Substitutions in a nanobody against a HeH/LEM domain-containing protein

Our target was a HeH/LEM domain-containing protein from Alcaligenaceae.

Target sequence: MKVTNPKPCLVNILVDGDYVRIGPDQSADVPEKAVAALIKAGVLVAAGGQHAQAGDDGPKDPADMRATELKAELDRLGVEYAGNASTEVLRSLYEAKLAEQAGQ

Starting nanobody sequence: QVQLQESGGGLVQAGGSLRLSCAASGTISSFLMAGWYRQAPGKEREFVATIIRSGRIYYADSVKGRFTISRDNAKNTVYLQMNSLKPEDTAVYYCAVLLSYMYLNPYWGQGTQVTVSS

In silico complex, binder last:
Amino acid sequence: MKVTNPKPCLVNILVDGDYVRIGPDQSADVPEKAVAALIKAGVLVAAGGQHAQAGDDGPKDPADMRATELKAELDRLGVEYAGNASTEVLRSLYEAKLAEQAGQ
Amino acid sequence: QVQLQESGGGLVQAGGSLRLSCAASGTISSFLMAGWYRQAPGKEREFVATIIRSGRIYYADSVKGRFTISRDNAKNTVYLQMNSLKPEDTAVYYCAVLLSYMYLNPYWGQGTQVTVSS
Repeated sequence: MKVTNPKPCLVNILVDGDYVRIGPDQSADVPEKAVAALIKAGVLVAAGGQHAQAGDDGPKDPADMRATELKAELDRLGVEYAGNASTEVLRSLYEAKLAEQAGQ
Repeated sequence: QVQLQESGGGLVQAGGSLRLSCAASGTISSFLMAGWYRQAPGKEREFVATIIRSGRIYYADSVKGRFTISRDNAKNTVYLQMNSLKPEDTAVYYCAVLLSYMYLNPYWGQGTQVTVSS
């Protein structure tokens, strides 16, 4: 299937042991299995289709997230927090976790 | 496409200091995160320090109080000042940028070797 990278950054896709690189606004023909999750996440767009996903703003910048949104992401990531934690505390936990996971 | 070039690594005695630089193509202040990671031989790559687009800074516990990250937006450069270096800090240090939260696949530099002798 043909997909397009709508982001201003390079996307690397592992296909059968080799990397396929898709630059900003570039398209590549790739196996659907290799990109299905990336299309669902809004990283890539199927050719000829509109980018469509639930909450189609994509994930917010952590600076713009409300406490309920931060709690949902911390729960997904398995990070504990105090029930009465302030939004600033929740945001700090989330940003630190993102930085740690980026290296893995 | 973002290109990153690290510099400033080298050999230093324990207790010494080094300053790493990471020059980025493009506008570094627009990235969600720009930071430093390190990988010692036979170990997994680990987080060292990052600066968020908003200016907030996070450090790994192992480097707090010894390392300082900073950013110069005019030069599109991120720095890591490393003081009170220990042999355990020996690793290849990588600069990395994360463009957005939704896409957690960082752009990586080539790495610079830091070796701390006892």

Every structure and binding effect described here was predicted by computation, not measured.

The first variant changed the binder's tyrosine 101 to arginine, in CDR3 (numbering is sequential along each chain). It was predicted to bind more avidly than the starting design and became the template, our best design so far. The tyrosine had rested against the target's Pro59 and Leu98 and hydrogen-bonded to Tyr94. Arginine kept that bond, formed a salt bridge with Glu73, bonded to the Lys60 backbone and lay along Pro62, Met65 and Tyr94. A long, positive side chain seemed to suit this partly greasy, partly acidic site, though the binder also shifted and gained contacts with the target's Leu10, Asn12 and Tyr19.

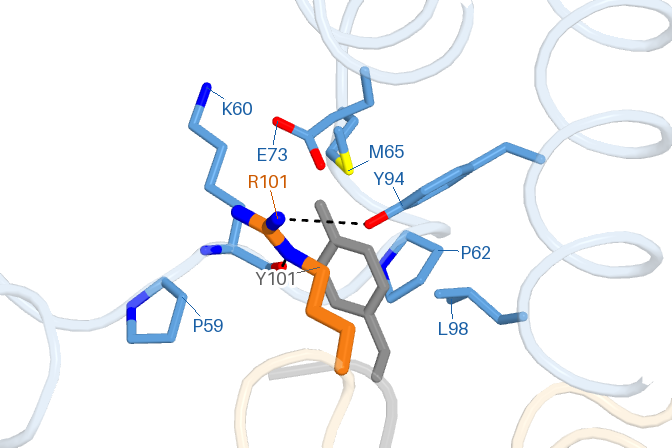
Binder tyrosine 101 (old side chain, gray) to arginine (new, orange), with target residues including Lys60, Glu73 and Tyr94 in blue. The close-ups each come from a single predicted structure, whose polar contacts are dashed; some don't hold up in repeat predictions, and the text doesn't count them.

Next came isoleucine 52 to phenylalanine, in CDR2. Per the model, this probably boosted affinity, and it was carried forward. Isoleucine had touched the target's Glu95, while the ring reached Leu98 as well, perhaps covering the helix more fully. Elsewhere, the binder's Arg56 picked up the target's Ala63, while its Met33 lost Leu98 and its Leu104 lost a backbone hydrogen bond to Asn12.

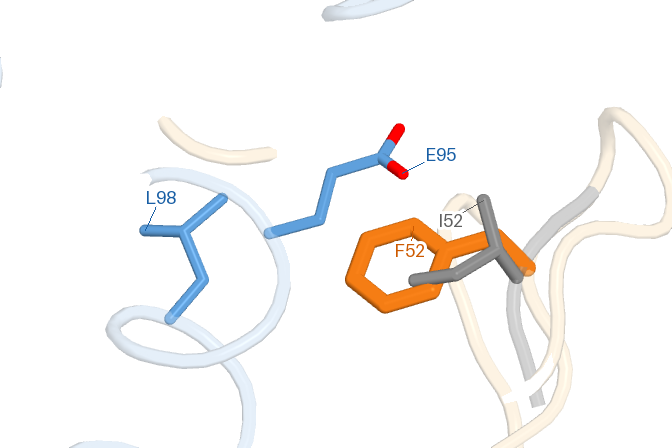
Isoleucine 52 to phenylalanine, beside target Glu95 and Leu98.

With methionine 102 to threonine, in CDR3, the modelled interaction kept about the strength of the template, which stayed as it was. Both side chains leaned on the target's Pro59, and threonine added Gln26 as the binder moved. Methionine's length was apparently dispensable.

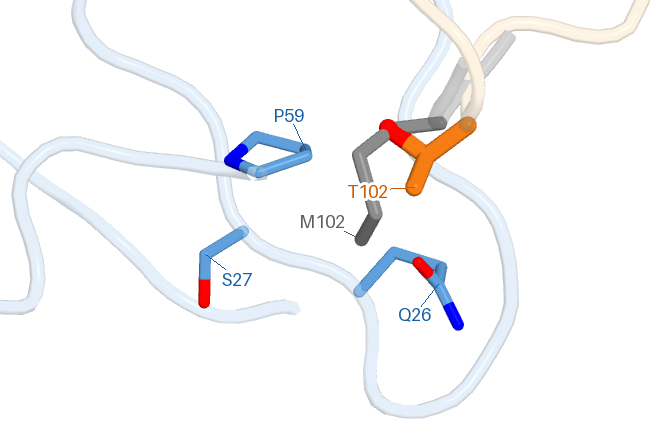
Methionine 102 to threonine, overlaid near target Gln26, Ser27 and Pro59.

Changing phenylalanine 52 to arginine gave what was likely a far poorer binder than the template, by prediction. The ring had lain against the target's Glu95 and Leu98, but the variant could not be placed reliably. You might have expected arginine to pair with that glutamate, yet a nonpolar surface may have mattered more.

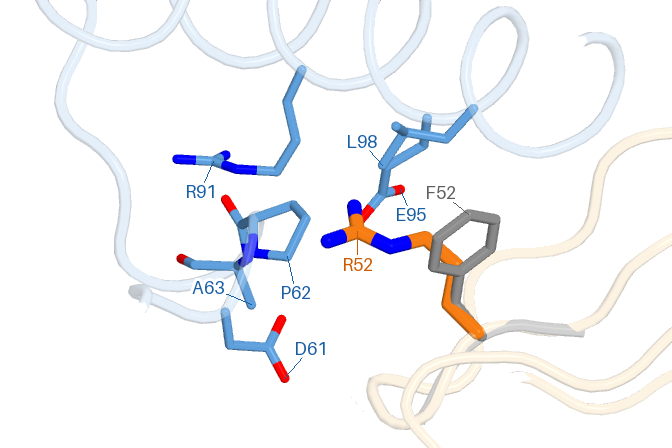
Phenylalanine 52 to arginine, laid onto the earlier pose near target Arg91, Glu95 and Leu98.

One variant then combined methionine 33 to phenylalanine, in CDR1, with tyrosine 103 to asparagine and leucine 104 to isoleucine, in CDR3. It was a keeper, computed to bind better, and became the template. Where Met33 had reached only the target's Ala99, Phe33 spread across Leu98, Ala99 and Ala102, a hydrophobic patch well suited to a ring. Binder position 103 had no lasting contact before or after, and position 104 lost only a faint brush with the target. That made Phe33 a plausible contributor, although this variant could not separate the substitutions.

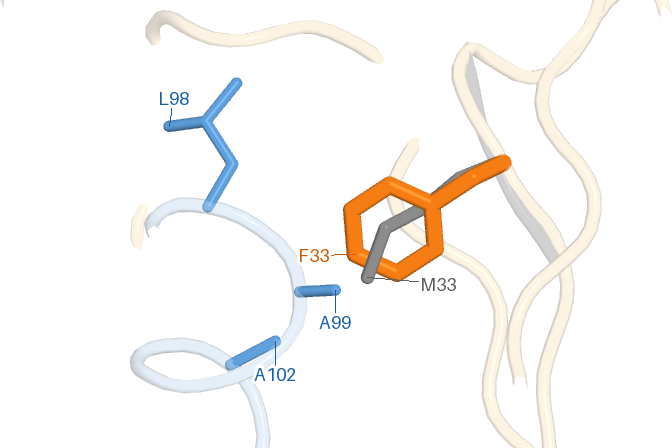
Methionine 33 to phenylalanine, with target Leu98, Ala99 and Ala102.

Arginine 53 to phenylalanine, in CDR2, seemed to hurt predicted binding badly. The arginine had formed a salt bridge with the target's Asp61, which the ring merely grazed. The binder's Arg101 gained contacts with the target's Pro59 and Lys60, but these apparently could not replace the charge pair.

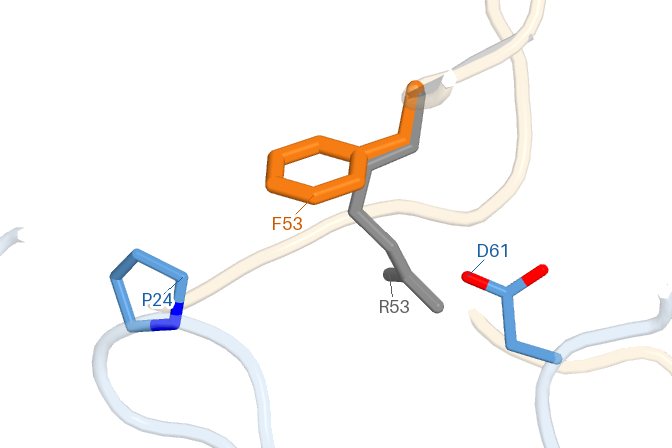
Arginine 53 to phenylalanine, overlaid near target Pro24 and Asp61.

The binder with arginine 53 to serine was expected to bind less avidly than the template. Serine, short and uncharged, gave up the bridge to the target's Asp61 and found no stable partner. The loss was milder than with phenylalanine, perhaps because a small polar group sits more comfortably near an aspartate.

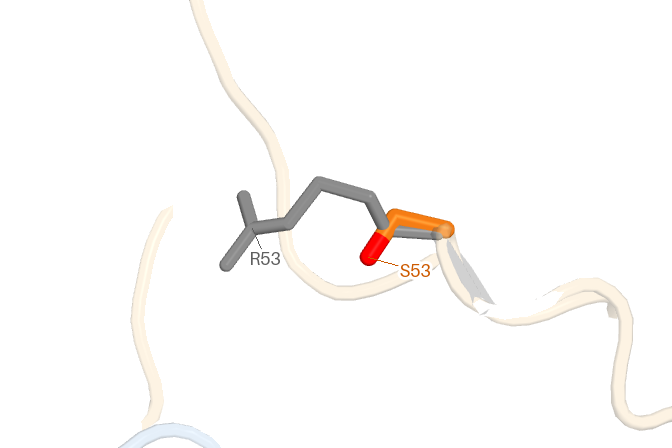
Arginine 53 to serine, with the old binder laid onto the new pose and no target residue near enough to draw.

Then came arginine 101 to tyrosine, restoring the original residue. According to the model, this probably lowered affinity sharply. The binder shifted, and tyrosine held only the target's Pro59, without the Glu73 salt bridge or the hydrogen bonds to Lys60 and Tyr94. This supported the idea that arginine anchored CDR3.

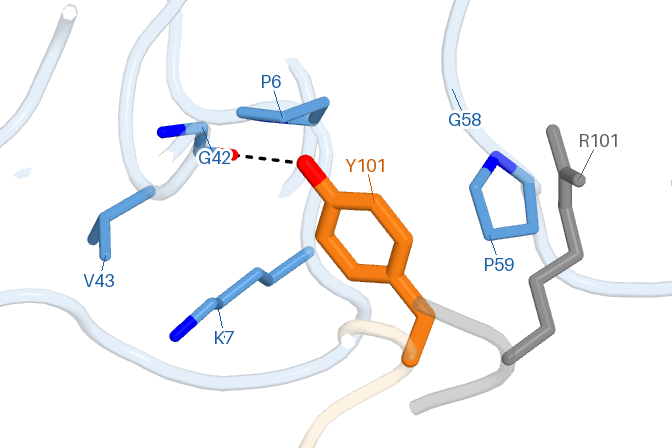
Arginine 101 to tyrosine, overlaid near target residues including Gly58 and Pro59.

With phenylalanine 33 to leucine, the computed interaction lost strength against the template. Leucine only skimmed the target's Leu98 and Ala99 and missed Ala102, although the binder's Phe52 and Arg101 picked up Leu98. Here position 33 was tested alone, and the result suggested that the patch called for the ring's breadth as well as its hydrophobicity.

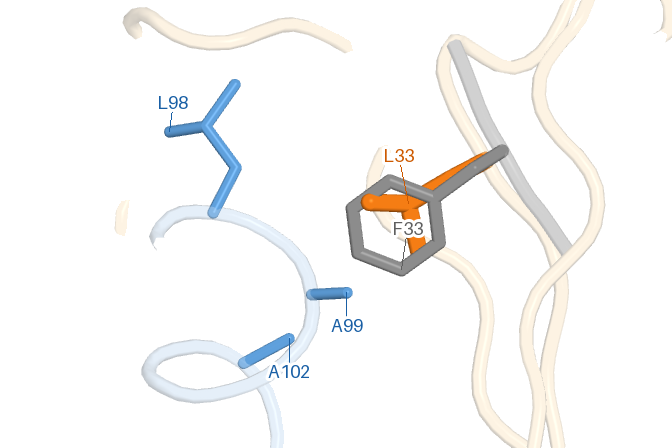
Phenylalanine 33 to leucine, with target Leu98, Ala99 and Ala102.

Tyrosine 58 to methionine, in CDR2, was predicted to make a much poorer binder than the template. Tyrosine had covered the target's Ser92, Glu95 and Ala96 and hydrogen-bonded to Glu95. Methionine still touched Glu95 and Ala96 but lost Ser92 and the bond, so the ring and its hydroxyl probably both counted. The binder's Thr50 also lost the target's Ala99, and a new salt bridge from its Arg56 to Glu88 did not appear to compensate.

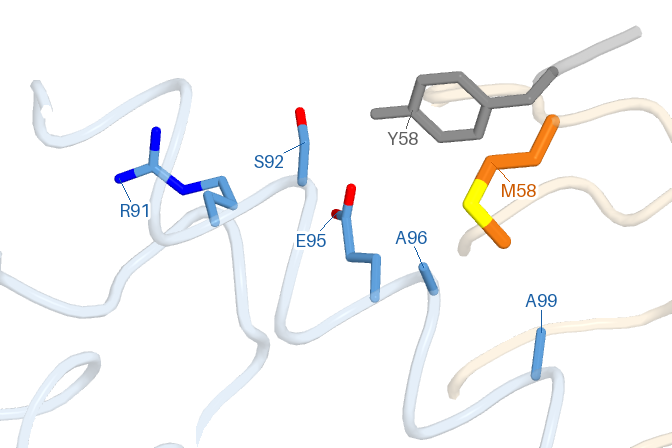
Tyrosine 58 to methionine, near target Ser92, Glu95 and Ala96.

The variant with phenylalanine 33 to tyrosine was one to drop, computed to bind far worse. It yielded no trustworthy arrangement, leaving no new contacts to read. Since tyrosine adds only a hydroxyl, a reasonable guess was that the target's Leu98, Ala99 and Ala102 offered that group neither room nor a polar partner.

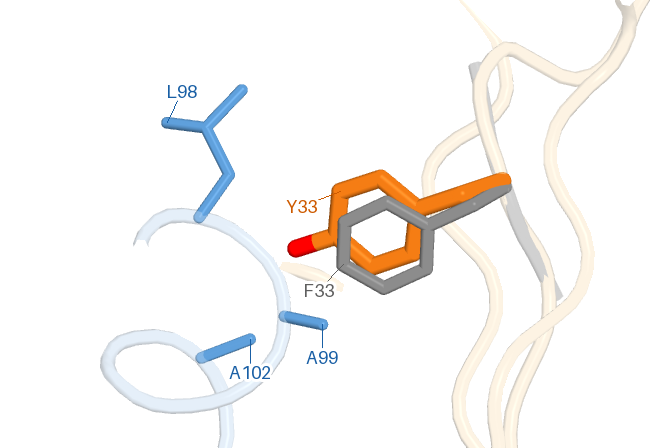
Phenylalanine 33 to tyrosine, laid onto the earlier pose by target Leu98, Ala99 and Ala102.

Phenylalanine 52 to asparagine seemed to do great harm to modelled binding. In this template the ring rested on the target's Glu95, whereas the variant's position was uncertain. Taken with isoleucine and arginine, the small polar asparagine suggested that this site preferred hydrophobic bulk, even beside a charged residue.

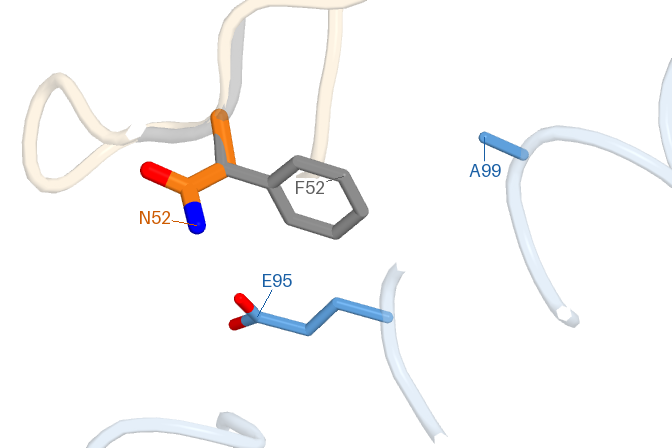
Phenylalanine 52 to asparagine, laid onto the earlier pose by target Glu95 and Ala99.

The binder with threonine 50 to leucine, in CDR2, was expected to bind far less avidly than the template. Either residue touched the target's Ala99, but with leucine the binder's Phe47 lost that alanine and its Phe33 lost Leu98. The larger side chain may have crowded its neighbours off the helix.

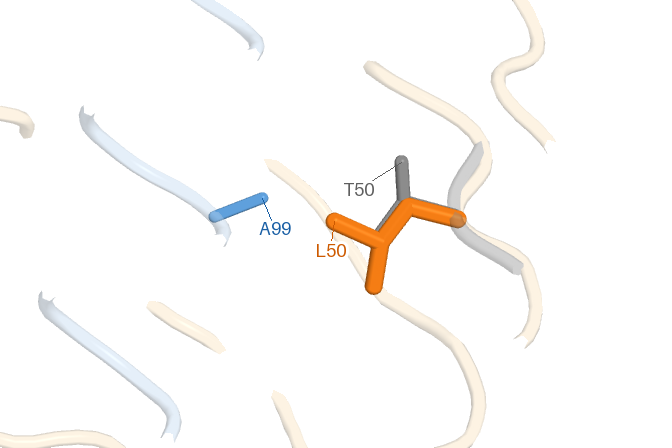
Threonine 50 to leucine, overlaid at target Ala99.

Another variant joined phenylalanine 33 to leucine, phenylalanine 52 to histidine and arginine 53 to asparagine. Per the model, the set probably lowered affinity a great deal. The old residues had engaged the target's hydrophobic patch, Glu95 and Asp61, and no dependable complex emerged without them. The loss could not be assigned to any one substitution.

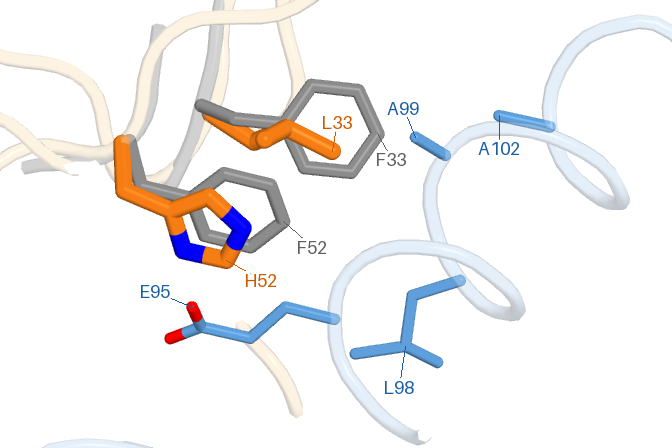
Phenylalanine 33 to leucine and phenylalanine 52 to histidine, laid onto the earlier pose by target Glu95, Leu98, Ala99 and Ala102.

With serine 54 to tryptophan, arginine 56 to leucine and tyrosine 58 to glutamine, all in CDR2, the predicted interaction lost much of its strength against the template. Ser54 had just brushed the target's Ala63. Arg56 had formed a salt bridge with the target's Glu95, despite the like charge of Arg91 nearby, and Tyr58 had bonded to the same glutamate. The variant could not be positioned with confidence, so lost pairing with Glu95 and tryptophan's bulk both remained possible causes.

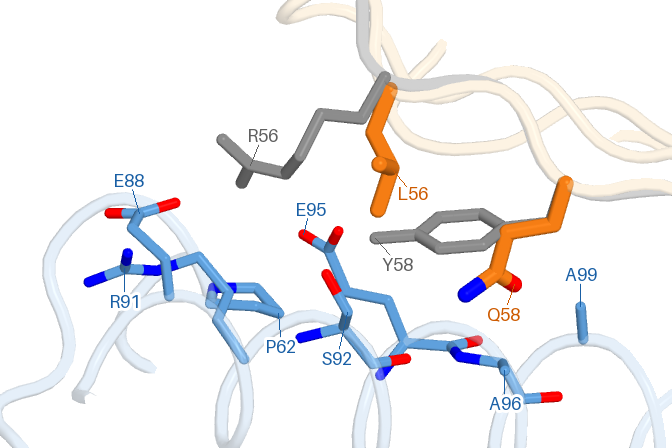
Tyrosine 58 to glutamine and arginine 56 to leucine, laid onto the earlier pose near target Arg91, Ser92 and Glu95.

In CDR3, serine 100 to threonine, arginine 101 to tyrosine and asparagine 105 to aspartate together gave a binder computed to be far poorer than the template. Position 100 lost a light touch on the target's Pro59, and position 105 had no regular partner either way. Tyr101 lay against the target's Pro59, Lys60 and Asp61 but lacked arginine's salt bridge and hydrogen bonds. That echoed the earlier reversal, though the other substitutions may have contributed.

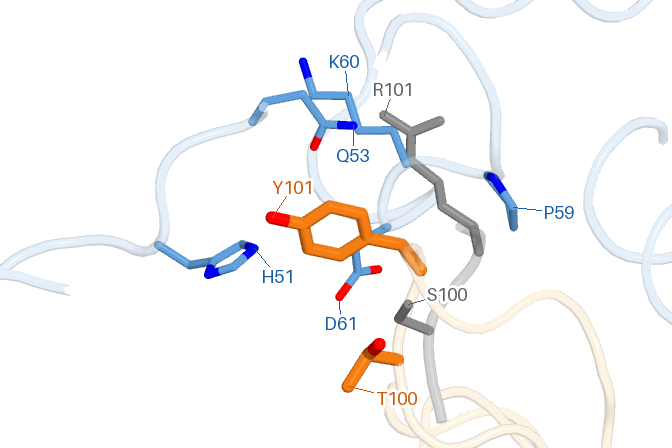
Arginine 101 to tyrosine and serine 100 to threonine, overlaid near target Pro59, Lys60 and Asp61.

The best design overall therefore carried Phe33, Phe52, Arg101, Asn103 and Ile104. It was predicted to bind far better than the starting nanobody, with moderate confidence in its modelled interface.

Final sequence: QVQLQESGGGLVQAGGSLRLSCAASGTISSFLFAGWYRQAPGKEREFVATIFRSGRIYYADSVKGRFTISRDNAKNTVYLQMNSLKPEDTAVYYCAVLLSRMNINPYWGQGTQVTVSS

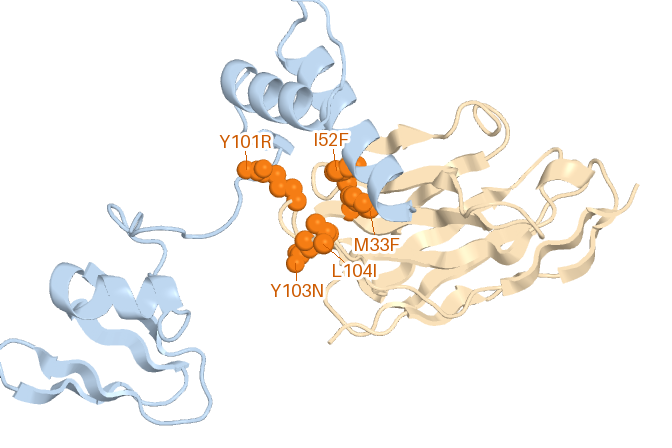
The whole final complex, with the target in pale blue, the binder in pale orange and the changed side chains as orange spheres.

So what did this target want? Along its helix from Arg91 to Gly103, the predictions favored aromatic side chains on the binder: phenylalanine at 33 over Leu98, Ala99 and Ala102, phenylalanine at 52 against Glu95, and tyrosine at 58 to hydrogen-bond with that glutamate. They favored binder arginines at 53 and 101, paired with the target's Asp61 and Glu73, and the compact threonine at 50. The binder's Arg56 also met this helix but was never changed alone, and its framework contacts, Tyr37, Arg45, Phe47 and Trp108, went untested.

The predictions tolerated threonine at binder position 102. They disfavored giving up the arginine at 53 or 101, putting a polar or charged residue at 52, placing leucine at 50, removing the tyrosine at 58, and either shrinking Phe33 or adding a hydroxyl to it.